The target is holo-[acyl-carrier-protein] synthase from Nitrospirales.

Target sequence: MIIGIGIDLVRIDRLQAIATRWEDRFLARVYTCAERDECFARATPFPALAGRFALKEAMFKALGTGWNSGISWVEVEVFTDGTGKPMIRTSGKVHELLDSKKASTIHVTASHDGDYAIGQVILTKDDCEK

Starting antibody Fv, numbered sequentially along each chain: VH: QVQLQQSGADLVRPGASVKLSCTASGFNIRRKFIHWVKQRPEQGLEWIGRIMAAFGDIKYAPKFQDKATLTADTSSNTAYLQLSSLTSEDTAVYYCGRNDESISWGQGTTLTVSS VL: DIVMTQSQKLMSTSVGDRVSITCKASQIVGDDVAWYQQKPGQSPKPLIYLASKRQTGVPDRFTGSGSGTDFTLTINNVQSDDLADYFCLQRFDPPYTFGAGTKLELK

Predicted complex (target, then binder):
């Protein structure tokens, strides 16, 4: 059963402007060390950074969280499996919210083309379980 | 065990150029904002600029835009500050710094421009 | 350029005292202010970032406060090891600029 859907569209150039303007004050607030290490290893890091930003926003939208929920961007960590598919692990308040909603699976996808990156999150629970 | 090791003191003549080095250990210099500052004995710190090699991005303070050139060499894990057309006003201690929560500085390089 | 003014160049204190060092920005810088300690012959040491957050390893007797244009570094229970120069730095708008410093010395 689907219990939440979120999607977010991110302008890559706008993200780049924020990152170069605010530096680690922005980057460390939004991305974990592992996310930064992976993205900065690429020849062109901003499409990957924008995709992860979009997935984090999509997760918050799928959870229906507001600004005052006490959540932090780094509580949603995006990583890739051996095939390069994006995955999410959670911590802190975000993890507690997922548990309270009884989410069993987090489905994610991301893509980028031209000026934009897009991220989508679908939260499901197993209501067909016996 | 994150460290920035700066090159040793240097004595140079007016009109010359110099290239000061800042070698990182414990982290990849390409992946961090590296800042440079100038400190003269009776004056405070002045920000020269910073480089982020992974982004291909360099910013300079306007007063240093025609004086300083920032580069990074990922194979040697070293950032460089090149100063051109040296004058006595360039006599100072120069610090490189790694940006995290705040900027953590290397030990400094003393440059003396002597006529 | 944003000017960071530390109106006191020199402050005399005694061990155990409470000292407040001020820094005023020429325009609003939000909370993008850091504080540094520097002893003779040493590089600056970070103390406070984002106006009020203590750098890892800095004793809790160092506190930062303020926002907008007016910022304060407070040292509670001053110790002899705290005798140094103290600088504010704004990172709100390039070029990033430092205050001229406040020297803390023993009375």
């Amino acid at each position: 059963m689907i219990i939440g859907i979120g999607i977010d569209l991110v302008r890559i150039d706008r993200l780049q402007a924020i990152a170069t303007r605010w530096e680690d004050r922005f980057l460390a607030r939004v991305y974990t060390c592992a996310e930064r290490d992976e993205c900065f290893a690429r020849a062109t890091p901003f499409p990957a950074l924008a995709g992860r930003f979009a997935l984090k926003e999509a997760m918050f939208k799928a959870l229906g969280t507001g600004w005052n929920s006490g959540i932090s961007w780094v509580e949603v960590e995006v990583f890739t499996d051996g095939t390069g598919k994006p995955m999410i692990r959670t911590s802190g308040k975000v993890h507690e919210l997922l548990d309270s909603k009884k989410a069993s699976t987090i489905h994610v996808t991301a893509s980028h083309d031209g000026d934009y990156a897009i991220g989508q999150v679908i939260l499901t629970k197993d209501d067909c379980e016996k | 065990q994150v460290q920035l090791q700066q090159s040793g003191a240097d004595l140079v003549r007016p009109g010359a150029s110099v290239k000061l080095s800042c070698t990182a250990s414990g982290f990849n210099i390409r992946r961090k904002f590296i800042h440079w500052v100038k400190q003269r004995p009776e004056q405070g710190l002045e920000w020269i600029g910073r480089i982020m090699a992974a982004f291909g991005d360099i910013k300079y303070a306007p007063k240093f835009q025609d004086k300083a050139t920032l580069t990074a060499d990922t194979s040697s894990n070293t950032a460089y500050l090149q100063l051109s057309s040296l004058t006595s006003e360039d006599t100072a201690v120069y610090y490189c710094g790694r940006n995290d929560e705040s900027i953590s500085w290397g030990q400094g390089t003393t440059l003396t421009v002597s006529s | 350029d944003i000017v960071m003014t530390q109106s006191q160049k020199l402050m005399s204190t005694s061990v155990g005292d409470r000292v407040s060092i001020t820094c005023k920005a020429s325009q609003i810088v939000g909370d993008d202010v850091a504080w540094y300690q520097q002893k003779p012959g040493q590089s600056p040491k970070p103390l406070i970032y984002l106006a009020s957050k203590r750098q890892t390893g800095v004793p809790d007797r160092f506190t930062g406060s303020g926002s907008g244009t007016d910022f304060t570094l407070t040292i509670n229970n001053v110790q002899s090891d705290d005798l140094a120069d103290y600088f504010c730095l704004q990172r709100f708008d390039p070029p990033y600029t430092f205050g001229a410093g406040t020297k803390l010395e023993l009375k």

All structures and binding outcomes described here are computed rather than measured.

## Heavy-chain D100G

The starting design serves as the first template. Heavy-chain D100G removes a CDR-H3 carboxylate that only grazes target D24. The predicted effect is negative. Glycine stays equally marginal, while heavy-chain N99 loses its hydrogen bond to target D24 and heavy-chain F33 and F55 leave target L27. Added loop flexibility may unsettle these contacts.

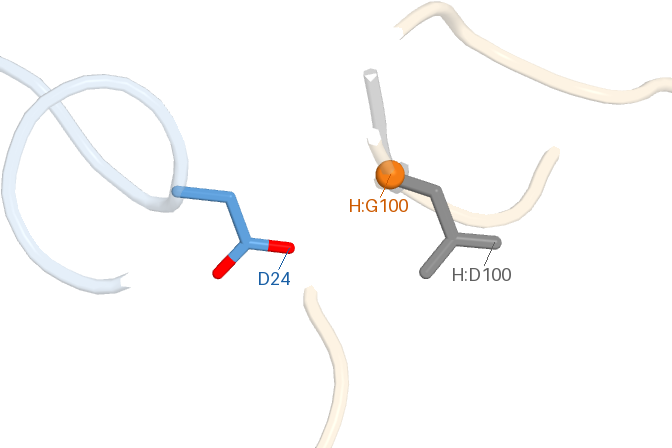
Heavy-chain D100G beside target D24, with the old side chain gray, the new one orange and target residues blue. Each close-up shows one of several predicted models, with close polar atoms joined by dashes; the text goes by what most predictions agree on, which may be fewer bonds.

## Heavy-chain R50Q + light-chain D32N

Heavy-chain R50, in CDR-H2, lies against target E23, forms a salt bridge with it and hydrogen-bonds to the target T20 backbone. Light-chain D32, in CDR-L1, rests against target R25 in another salt bridge. With both replaced, the modelled interaction gets weaker. The new amides retain only hydrogen bonds to E23 and R25, which probably substitute poorly for paired charges.

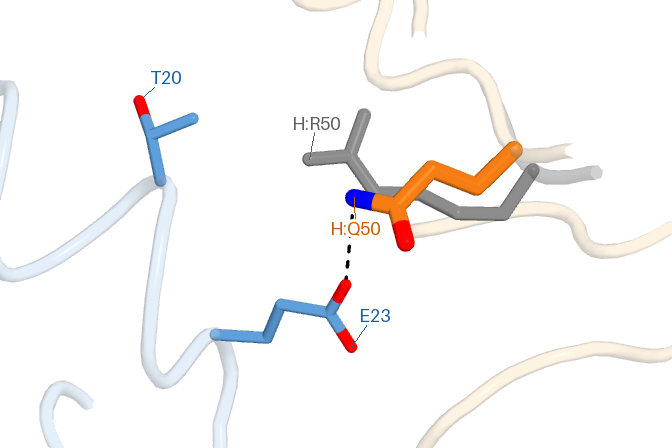
Heavy-chain R50Q with target T20 and E23.

## Heavy-chain R50T

This variant replaces only the arginine spanning target T20 and E23. It is less likely to bind, by the model. Threonine scarcely reaches E23, and the backbone bond disappears. Heavy-chain K59 picks up a salt bridge to E23 without making up the difference, suggesting that arginine's reach and packing matter alongside its charge.

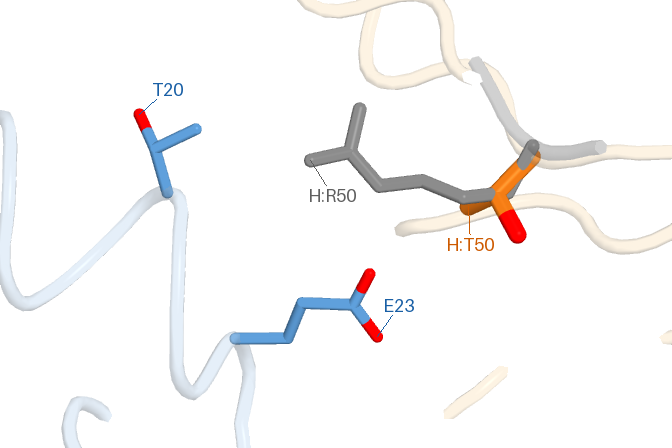
Heavy-chain R50T with target T20 and E23.

## Heavy-chain F55H + light-chain F92I

Heavy-chain F55, in CDR-H2, sits among target L27, F40, P45 and F46. Light-chain F92, in CDR-L3, lies against target W22 and hydrogen-bonds through its backbone to target R21. Replacing both brings a large predicted loss. Isoleucine keeps both partners, but histidine keeps only P45 and F46. A smaller, more polar ring probably suits this hydrophobic patch poorly, although either replacement may contribute.

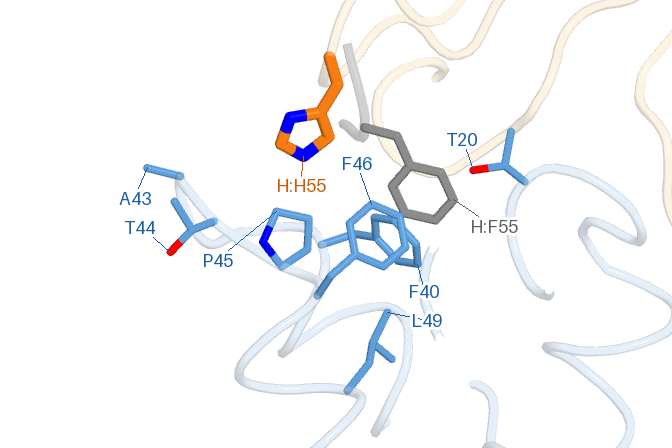
Heavy-chain F55H among target residues including F40, P45 and F46.

## Light-chain D32E + Y96K

Light-chain D32E lengthens the acid paired with target R25, and Y96K replaces a CDR-L3 tyrosine hydrogen-bonded to target E23. Predicted binding is about the same, so the template stays. Glutamate keeps R25 and reaches target W22, while lysine forms a salt bridge with E23. Losses elsewhere, including the packing of heavy-chain F33 against target L27, may offset these additions.

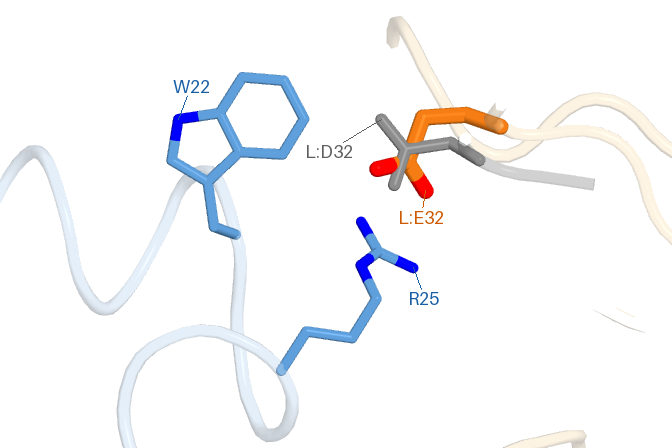
Light-chain D32E with target W22 and R25.

## Heavy-chain F33V + light-chain R91G

Heavy-chain F33, in CDR-H1, covers target E23 and L27, and light-chain R91, in CDR-L3, forms a salt bridge with E23. Shrinking both is expected to reduce affinity sharply. Valine reaches only E23, glycine makes no lasting contact, and heavy-chain M52 slips off target F40. Lost packing and lost charge are both plausible causes, which this variant cannot separate.

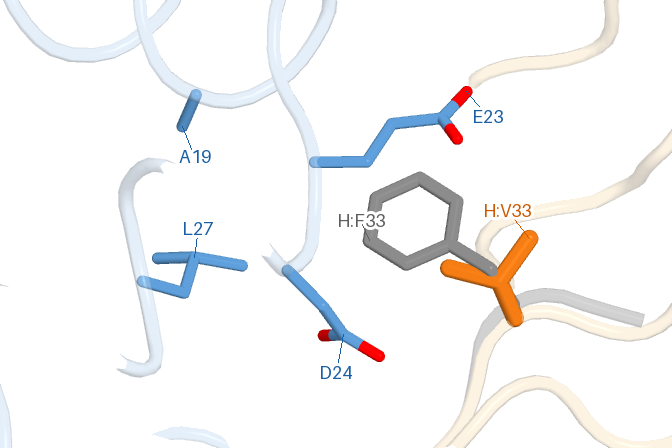
Heavy-chain F33V with target A19, E23, D24 and L27.

## Light-chain Y96K

The tyrosine hydrogen-bonded to target E23 now becomes lysine with no accompanying replacement. The result is a predicted gain, and this variant becomes the template. Lysine forms a salt bridge with E23, while light-chain R91 gives up its own. A positive charge here probably complements the carboxylate better than a hydroxyl does. The comparison also suggests that light-chain D32E cancels this benefit in the earlier pair.

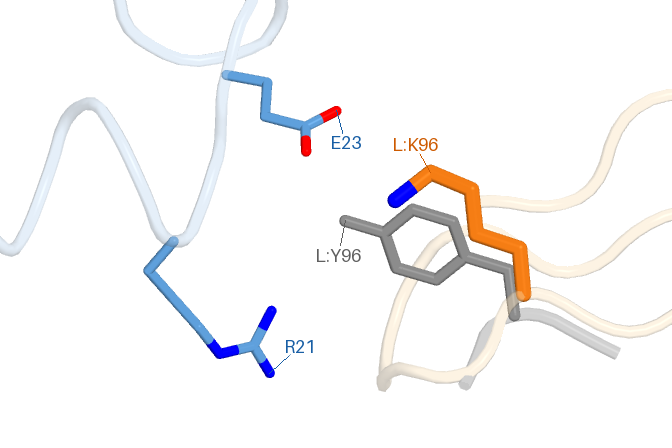
Light-chain Y96K with target R21 and E23.

## Light-chain F92L

Leucine replaces the phenylalanine that leans on target W22 and bonds through its backbone to target R21. The modelled interaction weakens. Both contacts survive, but heavy-chain F55 loses target L27 and P45. The local contacts do not explain the result, though an aromatic ring may help orient the antibody, which would also fit the variant containing light-chain F92I.

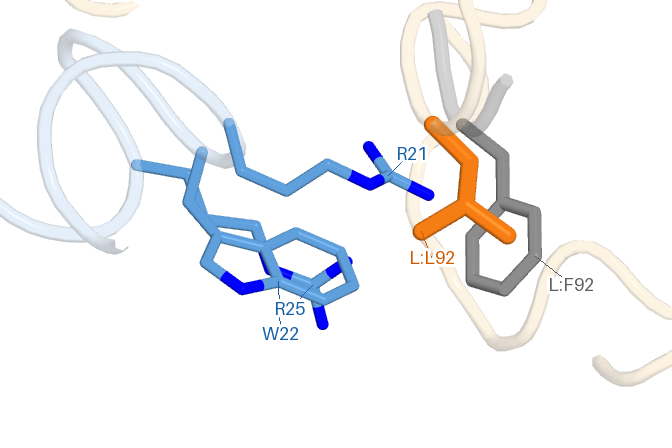
Light-chain F92L with target R21, W22 and R25.

## Heavy-chain A54V + N99G

Heavy-chain A54, in CDR-H2, touches target F40, while heavy-chain N99 only brushes target E23 and D24 in this template. Together the replacements are expected to enhance affinity, and both are carried forward. Valine contacts target F40 and P45, neighbouring heavy-chain F55 gains target A19, and glycine remains at the edge of D24. Fuller hydrophobic packing is a likely explanation, but neither replacement is tested alone.

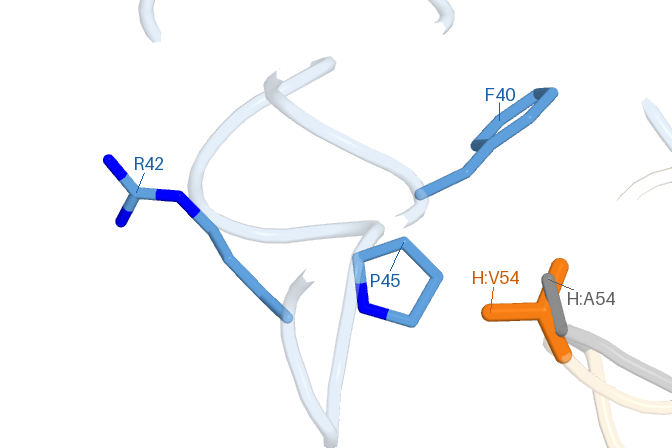
Heavy-chain A54V with target F40, R42 and P45.

## Light-chain D32S + K96R

These replacements alter the salt bridges from light-chain D32 to target R25 and from light-chain K96 to target E23. The variant is far less likely to bind, by the model. The antibody cannot be placed reliably on the target, so its new contacts are unknown. Serine removes a charge and the bulkier arginine may fit poorly, but both explanations are conjecture.

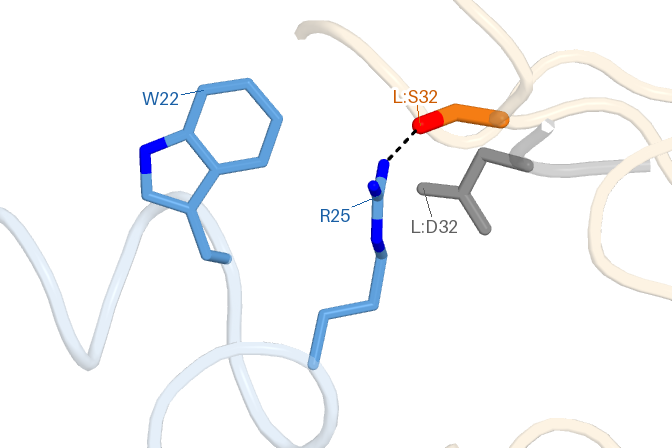
Light-chain D32S with target W22 and R25.

## Heavy-chain R31K + G99S

Heavy-chain R31, in CDR-H1, lies along target F40 and A41, and heavy-chain G99 hardly meets target D24. The predicted effect of replacing both is neutral, and the template is retained. Lysine keeps F40 but loses A41, while serine adds a hydrogen bond to D24. These changes may balance, or each may matter little.

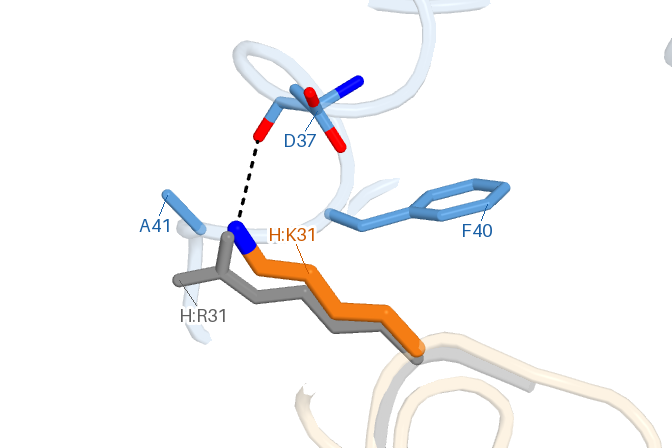
Heavy-chain R31K with target D37, F40 and A41.

## Heavy-chain R30S + light-chain K96L

Heavy-chain R30, in CDR-H1, hydrogen-bonds to the target R42 backbone, and light-chain K96 pairs with target E23. The variant shows a predicted loss. Neither new residue holds a stable contact, and heavy-chain F55 loses target A19. Removing the lysine's charge probably contributes, given its earlier benefit, although the missing backbone bond may also count.

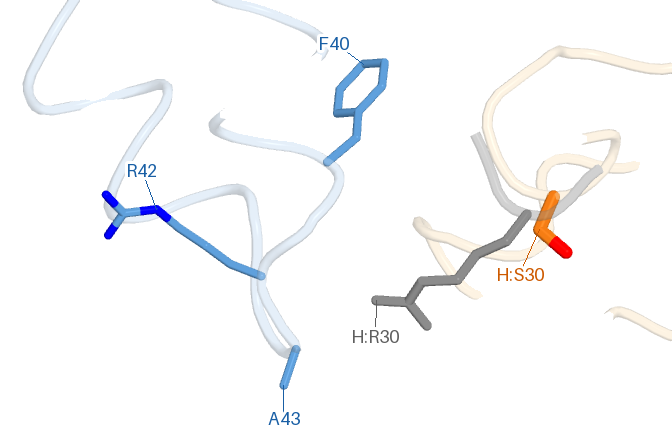
Heavy-chain R30S with target F40, R42 and A43.

## Heavy-chain D100K

This replacement reverses the charge of the aspartate at the fringe of target D24. The modelled interaction is essentially unchanged, and the template stands. Lysine also makes only glancing contact and forms no salt bridge, suggesting that side-chain charge matters little here.

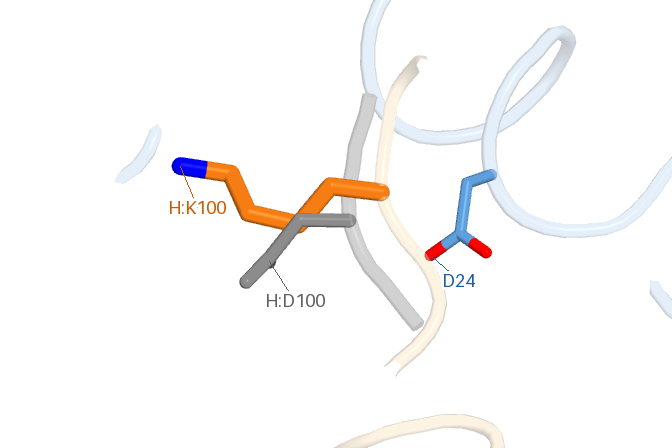
Heavy-chain D100K with target D24.

## Heavy-chain I29V + D100G

Heavy-chain I29, in CDR-H1, has no persistent target contact, and heavy-chain D100 still only skims target D24. The predicted effect of the pair is positive, and both replacements are kept. Valine stays off the target, while the glycine backbone hydrogen-bonds to D24. Because D100G alone is unfavourable in the starting design, its effect probably depends on context. The adjacent heavy-chain G99 may permit a different loop shape, or I29V may help indirectly.

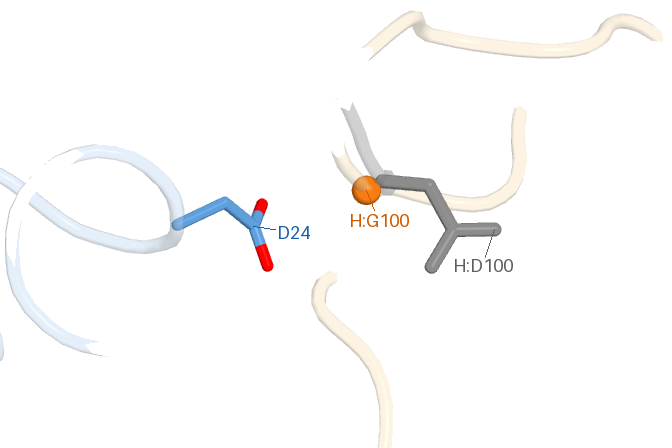
Heavy-chain D100G with target D24.

## What the predictions favour

The best design carries heavy-chain I29V + A54V + N99G + D100G and light-chain Y96K. It shows a large predicted gain over the start, and its interface is modelled with confidence.

Final sequence: VH: QVQLQQSGADLVRPGASVKLSCTASGFNVRRKFIHWVKQRPEQGLEWIGRIMAVFGDIKYAPKFQDKATLTADTSSNTAYLQLSSLTSEDTAVYYCGRGGESISWGQGTTLTVSS VL: DIVMTQSQKLMSTSVGDRVSITCKASQIVGDDVAWYQQKPGQSPKPLIYLASKRQTGVPDRFTGSGSGTDFTLTINNVQSDDLADYFCLQRFDPPKTFGAGTKLELK

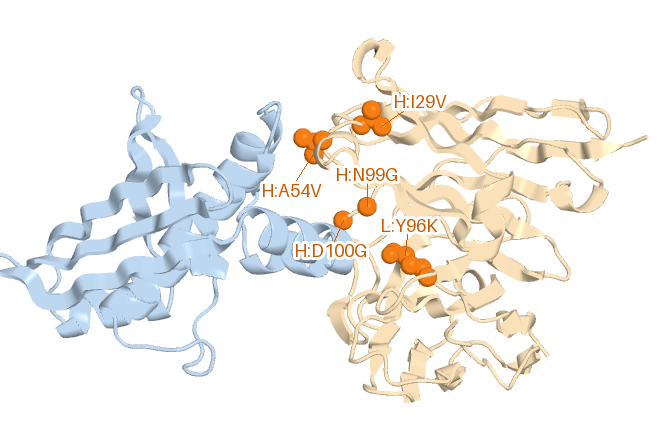
The final complex, with the target pale blue, the antibody pale orange and side chains that differ from the start as orange spheres.

The predictions favour complementary charges along target R21 to R25. Target E23 pairs with the long, positive side chains of heavy-chain R50 and light-chain K96, each supported by a single-replacement variant. In the final model, light-chain R91 pairs with target D24, light-chain D31 and D32 with target R25, and light-chain D93 with target R21.

They also favour hydrophobic cover over target L27, F40, P45 and F46, supplied by aromatic heavy-chain F33 and F55 together with M52 and V54. Against target W22, light-chain position 92 does best with phenylalanine among the residues tried. Glycines at heavy-chain 99 and 100 accompany a backbone bond to target D24, but glycine at 100 should not be assumed to help alone.

The predictions argue against neutralising the partners of target E23 and R25 or shrinking the interface aromatics, though much of that evidence comes from paired replacements. An added contact is no guarantee of a predicted gain, particularly when others are lost elsewhere.